# Designing a minibinder against a MobA-like NTP transferase domain

The target is a MobA-like NTP transferase domain-containing protein from Bacteroidota.

Target sequence: MEKYGVIILGAGNSSRLGQPKQLLMYKGKTLICQMAEEAIAAVGSPVVLVTGANAPQILEKLCGFAIEIVENEQWSEGMGSSISTGMKAIAKHSGLTGVIIMVCDQPFVNAALLQQLIDQQTIAGKGIIASTYDNTAGTPVLFSNTYFDALTALEGQQGAKKILQQSTDDLALVPFPLGALDIDTAEDYQRLLTGQVAN

Starting binder sequence: QNFYDLSPKEFVEYLKSDFAQSGGSGSYSYHIMAIVFYAEDHPDDEDYEEFMDDVEQFLKDNGLAEYAEQIREYLENQ

The predicted pose of the binder on its target:
Amino acid sequence: MEKYGVIILGAGNSSRLGQPKQLLMYKGKTLICQMAEEAIAAVGSPVVLVTGANAPQILEKLCGFAIEIVENEQWSEGMGSSISTGMKAIAKHSGLTGVIIMVCDQPFVNAALLQQLIDQQTIAGKGIIASTYDNTAGTPVLFSNTYFDALTALEGQQGAKKILQQSTDDLALVPFPLGALDIDTAEDYQRLLTGQVAN
Amino acid sequence: QNFYDLSPKEFVEYLKSDFAQSGGSGSYSYHIMAIVFYAEDHPDDEDYEEFMDDVEQFLKDNGLAEYAEQIREYLENQ
């Protein structure tokens, strides 16, 4: 029927955990692999992962996945360049109604949420469907193909935020309170992985 | 000992104790994530519904009631 793609932004570098968030483990699986699986379950293809920092380590974990991997060599310039890089890969696929942009460090994003964004676009007839948490609109976010040129033109530190701010009449929201959760420290991450309780 | 080896009732007691020791303010992300991770690690049985009731009460008691419905929805859609 209608066809959607997914862009997974995996180019960032997080130093506060002492290791890249893309490679954090949960239940024997890295977050990046989990996110790729959920995206494939939601849309099939195309699924595009944009890498930057730690690209070789990420490529190693994704061997055999049915996704397209593109490197953003300008990853240090910010999210806009990664979105643009992903959109250039998406543009090679014809017939897309829209694209979902997601990050690799929201562990509670699943195929059901991604499908909910797609369903809401059909119901609401809006060009942008964003997840909402912390009184903000954020990822995962669906853009109809009418925004593809604007997304491709993003540069440097520009995120999609400006597009959202300029398009409020064309925006609908899907509640995702779990999207606000963040692991702030390596200690909390290790406690979650191991289950360690205090002595 | 790790919390994944606790019974559901022991886990809820661990949650309460750990949350109280953290001061109950600032970052609650660890505790919400621990609930989800614990529930995903355990088989769905009779203890699951009692566990979820206890968790929902813990969340309400600590000003986190907004997470209760979405945690249940997330777990049931996996």

All structures and binding outcomes here are computer predictions, not measurements.

## 1. F37→L/Y74→F

True or false: F37→L/Y74→F boosts the starting binder's affinity.

Prediction: False; affinity stays about level. The starting design remains the template, the best design so far.

In helix 2, binder L37 keeps target Y26 and L192 and trades target F108 for K27, while binder E40 loses its hydrogen bonds. In helix 4, binder F74 rests against target F108 and N110 as tyrosine does. The similar greasy coverage may explain the tie.

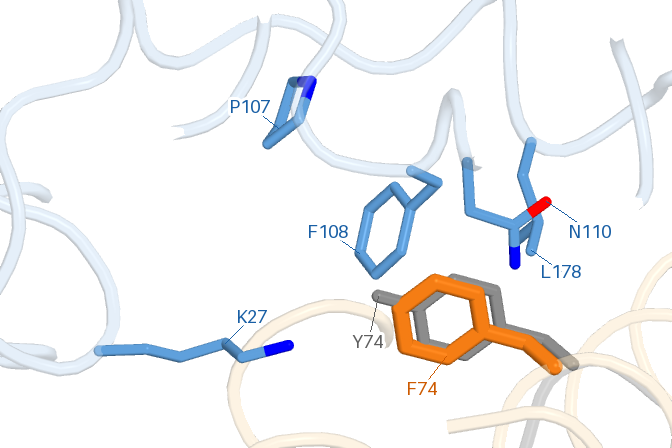
Y74→F near target K27, F108 and N110, with the old side chain gray, the new one orange and target residues blue. Dashes in these pictures mark polar contacts in a single prediction; only those that persist from model to model count as bonds in the text.

## 2. N2→S/E40→V

What does N2→S/E40→V do to affinity?

Prediction: It raises it, and this variant becomes the template.

In the binder's N-terminal loop, S2 stays against target G195 and adds a hydrogen bond to the backbone of target T194. In helix 2, V40 replaces glutamate's hydrogen bonds with packing against target K27, while binder Y74 and Q78 now bond to target Y26 and K27, respectively. Either mutation could supply the gain.

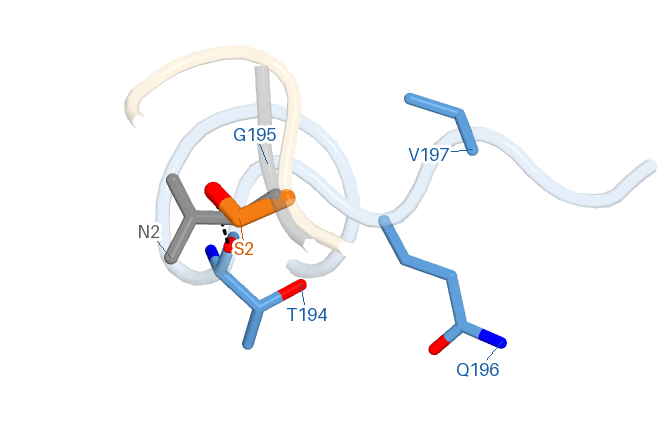
N2→S beside target T194, G195, Q196 and V197.

## 3. Q21→Y/V36→L

Were the binder to carry Q21→Y/V36→L, how would it fare?

Prediction: Likely on par with the template, which is kept.

Binder position 21, in helix 1, loses its hydrogen bond to target N199. In helix 2, the longer L36 reaches target L178 as well as F108. A polar loss and a hydrophobic gain may cancel, or both may matter little.

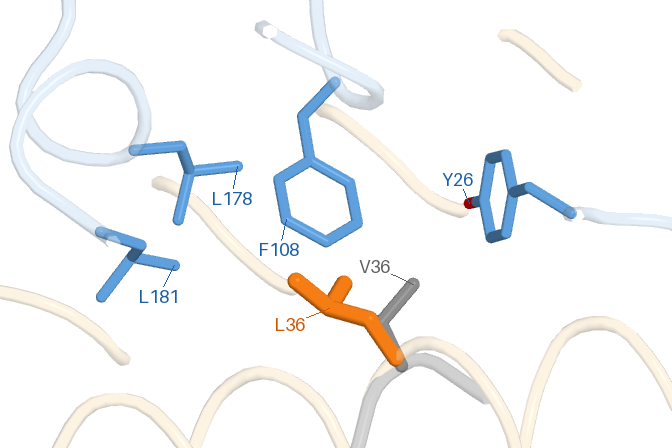
V36→L among target Y26, F108, L178 and L181.

## 4. Y30→F/V36→I/F37→M

Does Y30→F/V36→I/F37→M push affinity up or down?

Prediction: Up, and all three helix 2 mutations enter the template.

Binder F30 lies against target D188, R191 and L192 without needing a hydroxyl. Binder I36 adds target L178 to its contact with F108, while the flexible M37 leaves F108 but keeps target Y26 and L192. The helix may fit this largely nonpolar surface better, though no single mutation can be credited.

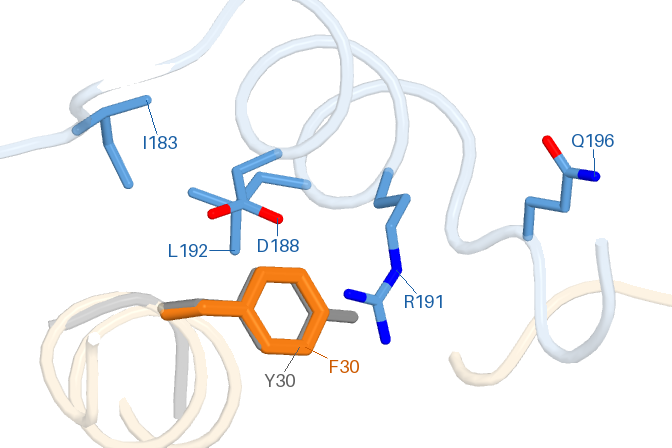
Y30→F near target I183, D188, R191 and L192.

## 5. F3→A/M37→F

True or false: F3→A/M37→F strengthens binding.

Prediction: False; affinity goes down, and the template stays.

Binder A3 keeps the loop's backbone hydrogen bond to target G195, and F37 touches the same target residues as methionine. Elsewhere, binder S2 slips off target G195 and binder Q78 loses its bond to target K27. Removing the ring at position 3 may loosen the loop, but position 37 could also contribute.

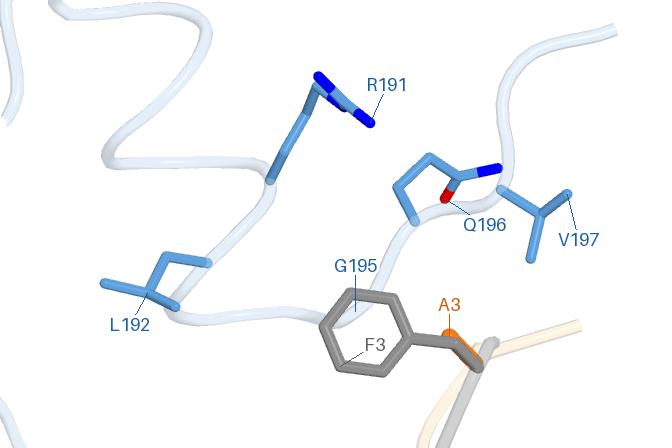
F3→A near target L192, G195 and V197.

## 6. F3→I/Y14→H/I36→L/Q78→I

What happens to affinity with F3→I/Y14→H/I36→L/Q78→I?

Prediction: It falls sharply, so none of these is carried forward.

In helix 1, binder H14 loses tyrosine's hydrogen bond to target R191 and only grazes target V197. At the binder's C-terminus, nonpolar I78 gives up the bond to target K27. Binder I3 and L36 keep their partners, so the visible losses lie at positions 14 and 78, although that does not clear the other mutations.

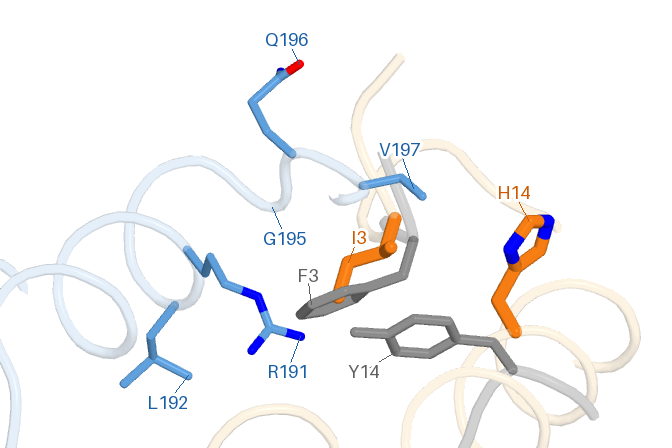
F3→I/Y14→H near target R191, G195 and V197.

## 7. F3→V/E66→D

How would a binder with F3→V/E66→D compare with the template?

Prediction: Likely worse; the template is retained.

Binder D66, in helix 4, gives up only a glancing contact with target P177, and V3 still bonds to target G195. However, binder Y14 leaves target V197, and binder Y74 and Q78 lose their hydrogen bonds. With position 66 so peripheral, the missing F3 ring is the more plausible cause.

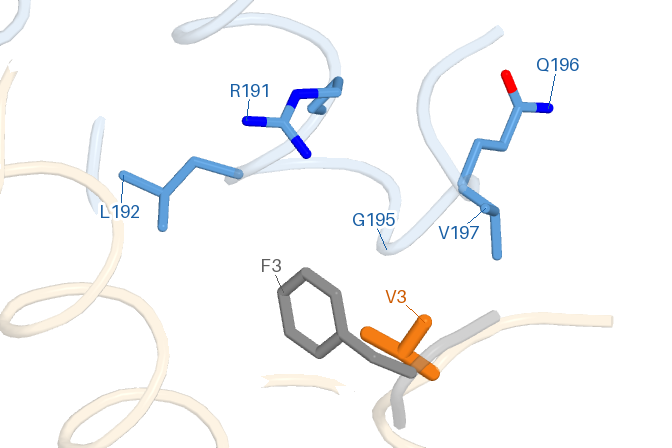
F3→V near target R191, G195 and V197.

## 8. Y4→R/D18→E

Which way does Y4→R/D18→E move affinity?

Prediction: Down, by a large margin. Both mutations are dropped.

Binder R4 still bonds to the backbone of target L192, but lacks the ring's packing against target T194 and G195. In helix 1, E18 preserves the salt bridge to target R191, yet binder Y14 loses its bond to that arginine. Keeping a residue's polar link is apparently not enough when the contacts around it suffer.

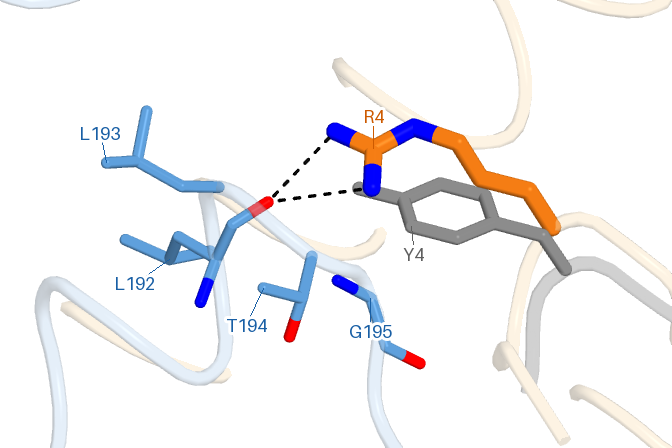
Y4→R beside target L192, L193, T194 and G195.

## 9. F3→S/E66→Q/Q70→M

True or false: F3→S/E66→Q/Q70→M improves affinity.

Prediction: False; affinity drops steeply, and the template stands.

Binder S3 adds a hydrogen bond to target G195, but its neighbour S2 stops packing there. In binder helix 4, Q66 has no lasting contact, M70 loses target L178, and Y67 loses both target P177 and L178. The extra bond seems poor compensation for reduced packing in two regions.

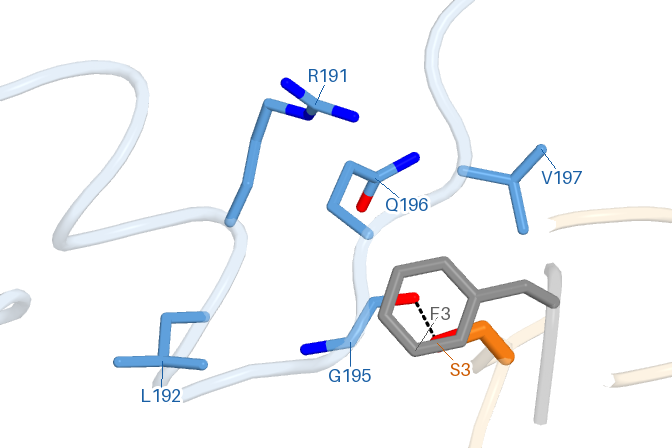
F3→S near target L192, G195 and Q196.

## 10. S2→A/S27→T/F30→Y/Q70→N

What is the effect of S2→A/S27→T/F30→Y/Q70→N on affinity?

Prediction: It lowers it, leaving the template unchanged.

Without a hydroxyl, binder A2 loses the bond to target T194. Binder T27, in a loop, loses faint contacts with target D182 and D184, while Y30 and N70 keep their predecessors' partners. The missing bond is the clearest candidate, though burying a hydroxyl at position 30 might also carry a cost.

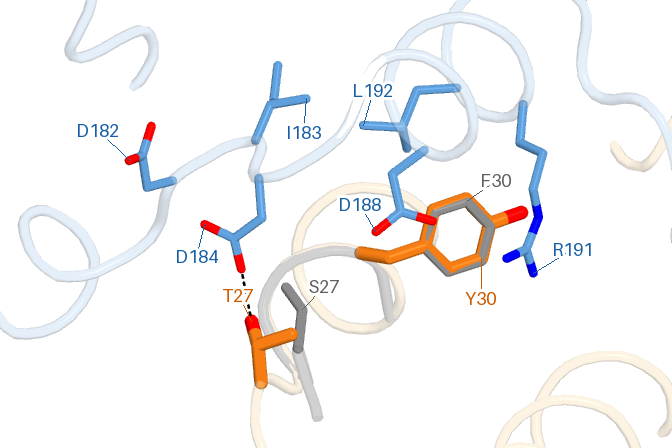
S27→T/F30→Y near target D182, D184, D188 and R191.

## 11. S2→T/Y14→A

If the binder carried S2→T/Y14→A, how would it do?

Prediction: Likely worse than the template, which remains in place.

Binder T2 has a hydroxyl but misses the bond to target T194, perhaps because branching changes its orientation. Binder A14 is too short to reach target R191 or V197, and binder Y74 loses its bond to target Y26. A new contact between binder F3 and target Q196 appears insufficient to compensate.

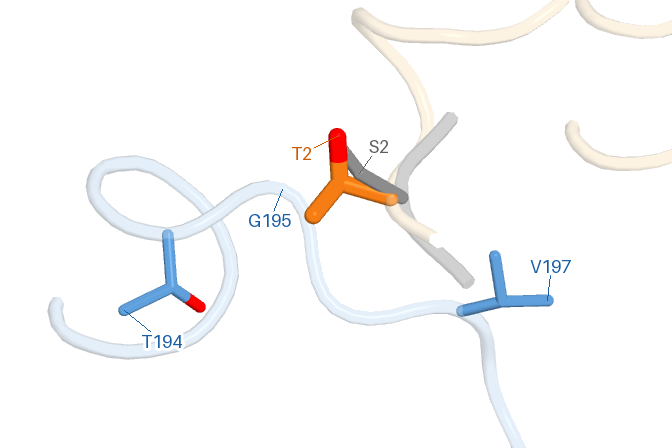
S2→T beside target T194, G195 and V197.

## 12. F30→I/M37→L/Y67→L/Q70→L

Would you expect F30→I/M37→L/Y67→L/Q70→L to send affinity up or down?

Prediction: Far down, and the variant is set aside.

Binder I30 and L37 keep the same partners, so the visible damage is in helix 4. There, L67 loses tyrosine's hold on target P177, L178 and L181, and L70 retains only target P177. Hydrophobicity alone seems inadequate for this patch, which may need the reach and broad face of a ring.

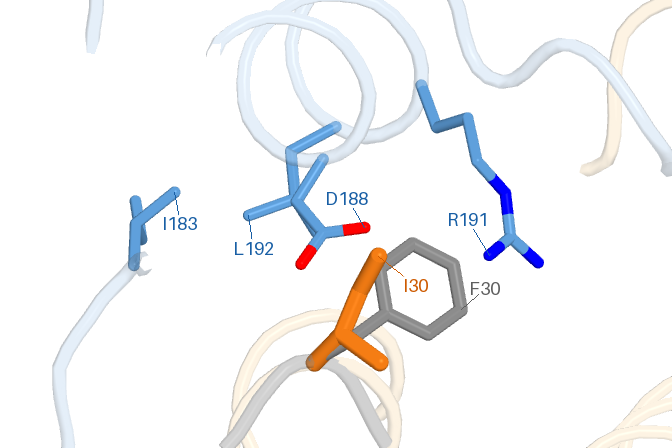
F30→I near target I183, D188, R191 and L192.

## 13. Y14→W/S29→K/I32→V/Q70→A

True or false: Y14→W/S29→K/I32→V/Q70→A tightens binding.

Prediction: True, affinity goes up, and this variant becomes the template.

In helix 2, binder K29 exchanges serine's bond to the backbone of target D182 for a salt bridge with its acidic side chain, and also bonds to the backbone of target A180. Binder W14 gives up target R191 but bonds to the backbone of target V197 while resting against it. The smaller binder V32 and A70 keep their contacts. The new polar links are a plausible explanation, though none is tested alone.

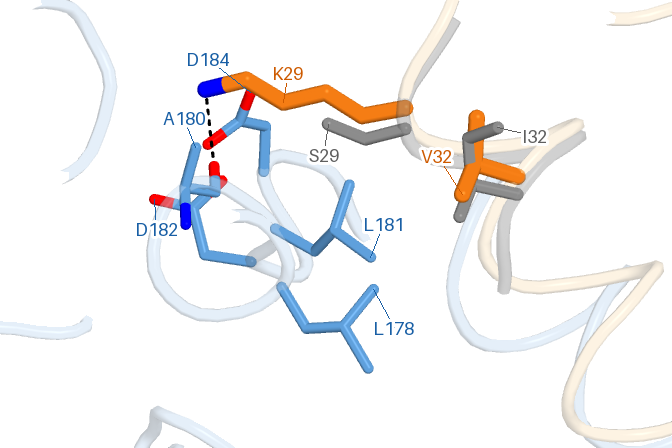
S29→K/I32→V near target A180, L181 and D182.

## 14. Q1→M/S2→N/M33→R/I36→Q

What does Q1→M/S2→N/M33→R/I36→Q do to binding?

Prediction: It weakens it greatly, so the template is kept.

Binder M33, in helix 2, nestles among target F108, L181, I183 and L192. Arginine brings a charge into this greasy site and loses target L181 and D182, while polar binder Q36 loses target L178. Binder K29 loses its salt bridge and hydrogen bond, N2 lacks the bond to target T194, and M1 stays peripheral. Burying polar groups probably accounts for part of the fall.

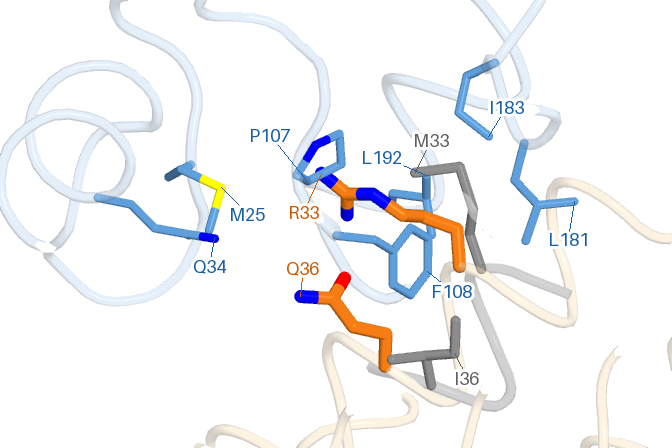
M33→R/I36→Q among target P107, F108, L181, I183 and L192.

## 15. S25→P/E50→Q

How would the binder fare with S25→P/E50→Q?

Prediction: Likely on par with the template; neither mutation is adopted.

Binder positions 25, in a loop, and 50, in helix 3, make no lasting contact with the target before or after, which fits the neutral result.

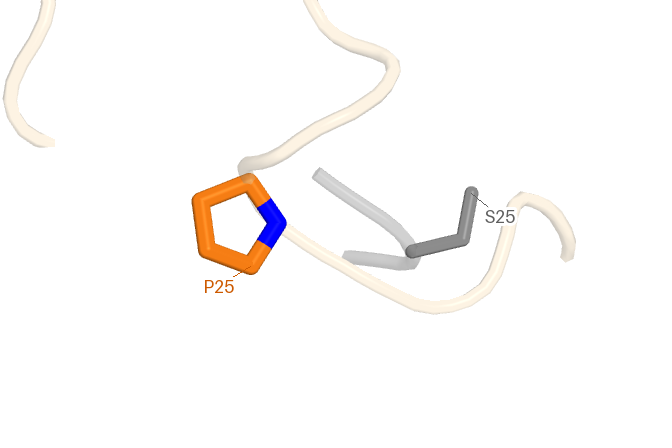
S25→P, with the old binder laid onto the new pose and no target residue near enough to draw.

## 16. D18→W/F30→Y/Q78→A

Does affinity rise or fall with D18→W/F30→Y/Q78→A?

Prediction: It falls, and the template stays.

Binder W18 lies against target R191 but cannot form aspartate's salt bridge. Binder Y30 gains a bond to the backbone of target D184 while leaving R191, and binder W14 loses its bond to target V197. Binder A78 sheds only faint contacts. A new salt bridge from binder D41 to target K27 apparently cannot offset the disruption around target R191.

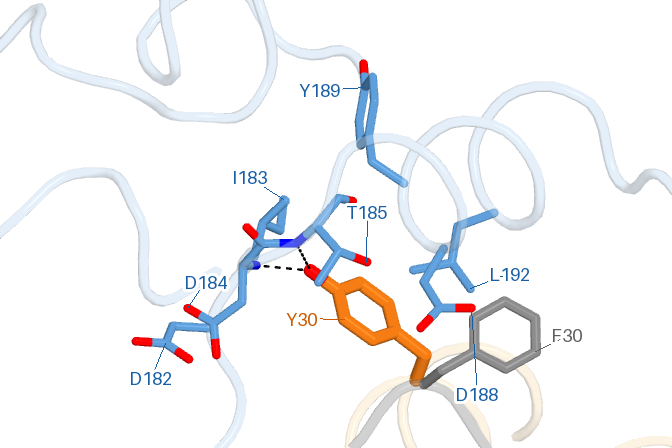
F30→Y near target D184, D188 and L192.

## The final design and its lessons

The best design is variant 13, predicted to bind far better than the start. It carries N2→S/Y14→W/S29→K/Y30→F/I32→V/V36→I/F37→M/E40→V/Q70→A.

Final binder sequence: QSFYDLSPKEFVEWLKSDFAQSGGSGSYKFHVMAIIMYAVDHPDDEDYEEFMDDVEQFLKDNGLAEYAEAIREYLENQ

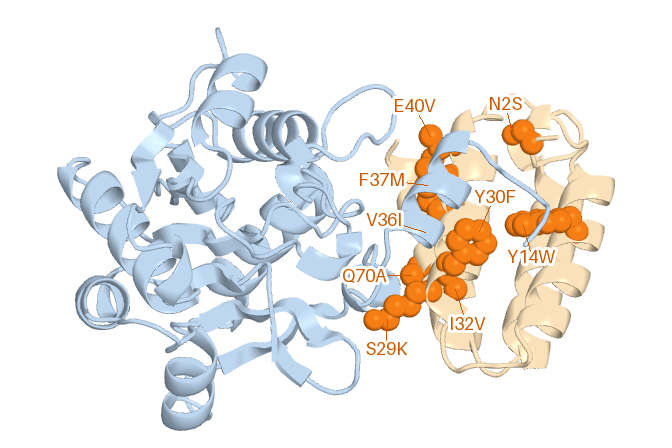
The final complex, with the target pale blue, the binder pale orange and side chains that differ from the start as orange spheres.

Every variant combines mutations, so preferences at single positions are inferences. The predictions favor a nonpolar face on binder helix 2, with F30, V32, M33, I36 and M37 covering the target surface around F108, L181 and L192. Beside it, they favor aromatic binder Y67 against target P177 and L178, while alanine suffices at position 70.

Along the target's C-terminal stretch, they favor a small hydrogen-bonding serine at binder position 2 and large rings at 3, 4 and 14. They also favor complementary charges, with binder D18 facing target R191 and binder K29 facing target D182.

The predictions disfavor charged or polar side chains at binder positions 33 and 36, shrinking or removing the rings at 3, 4, 14 and 67, and gaining a hydrogen bond at the expense of surrounding packing.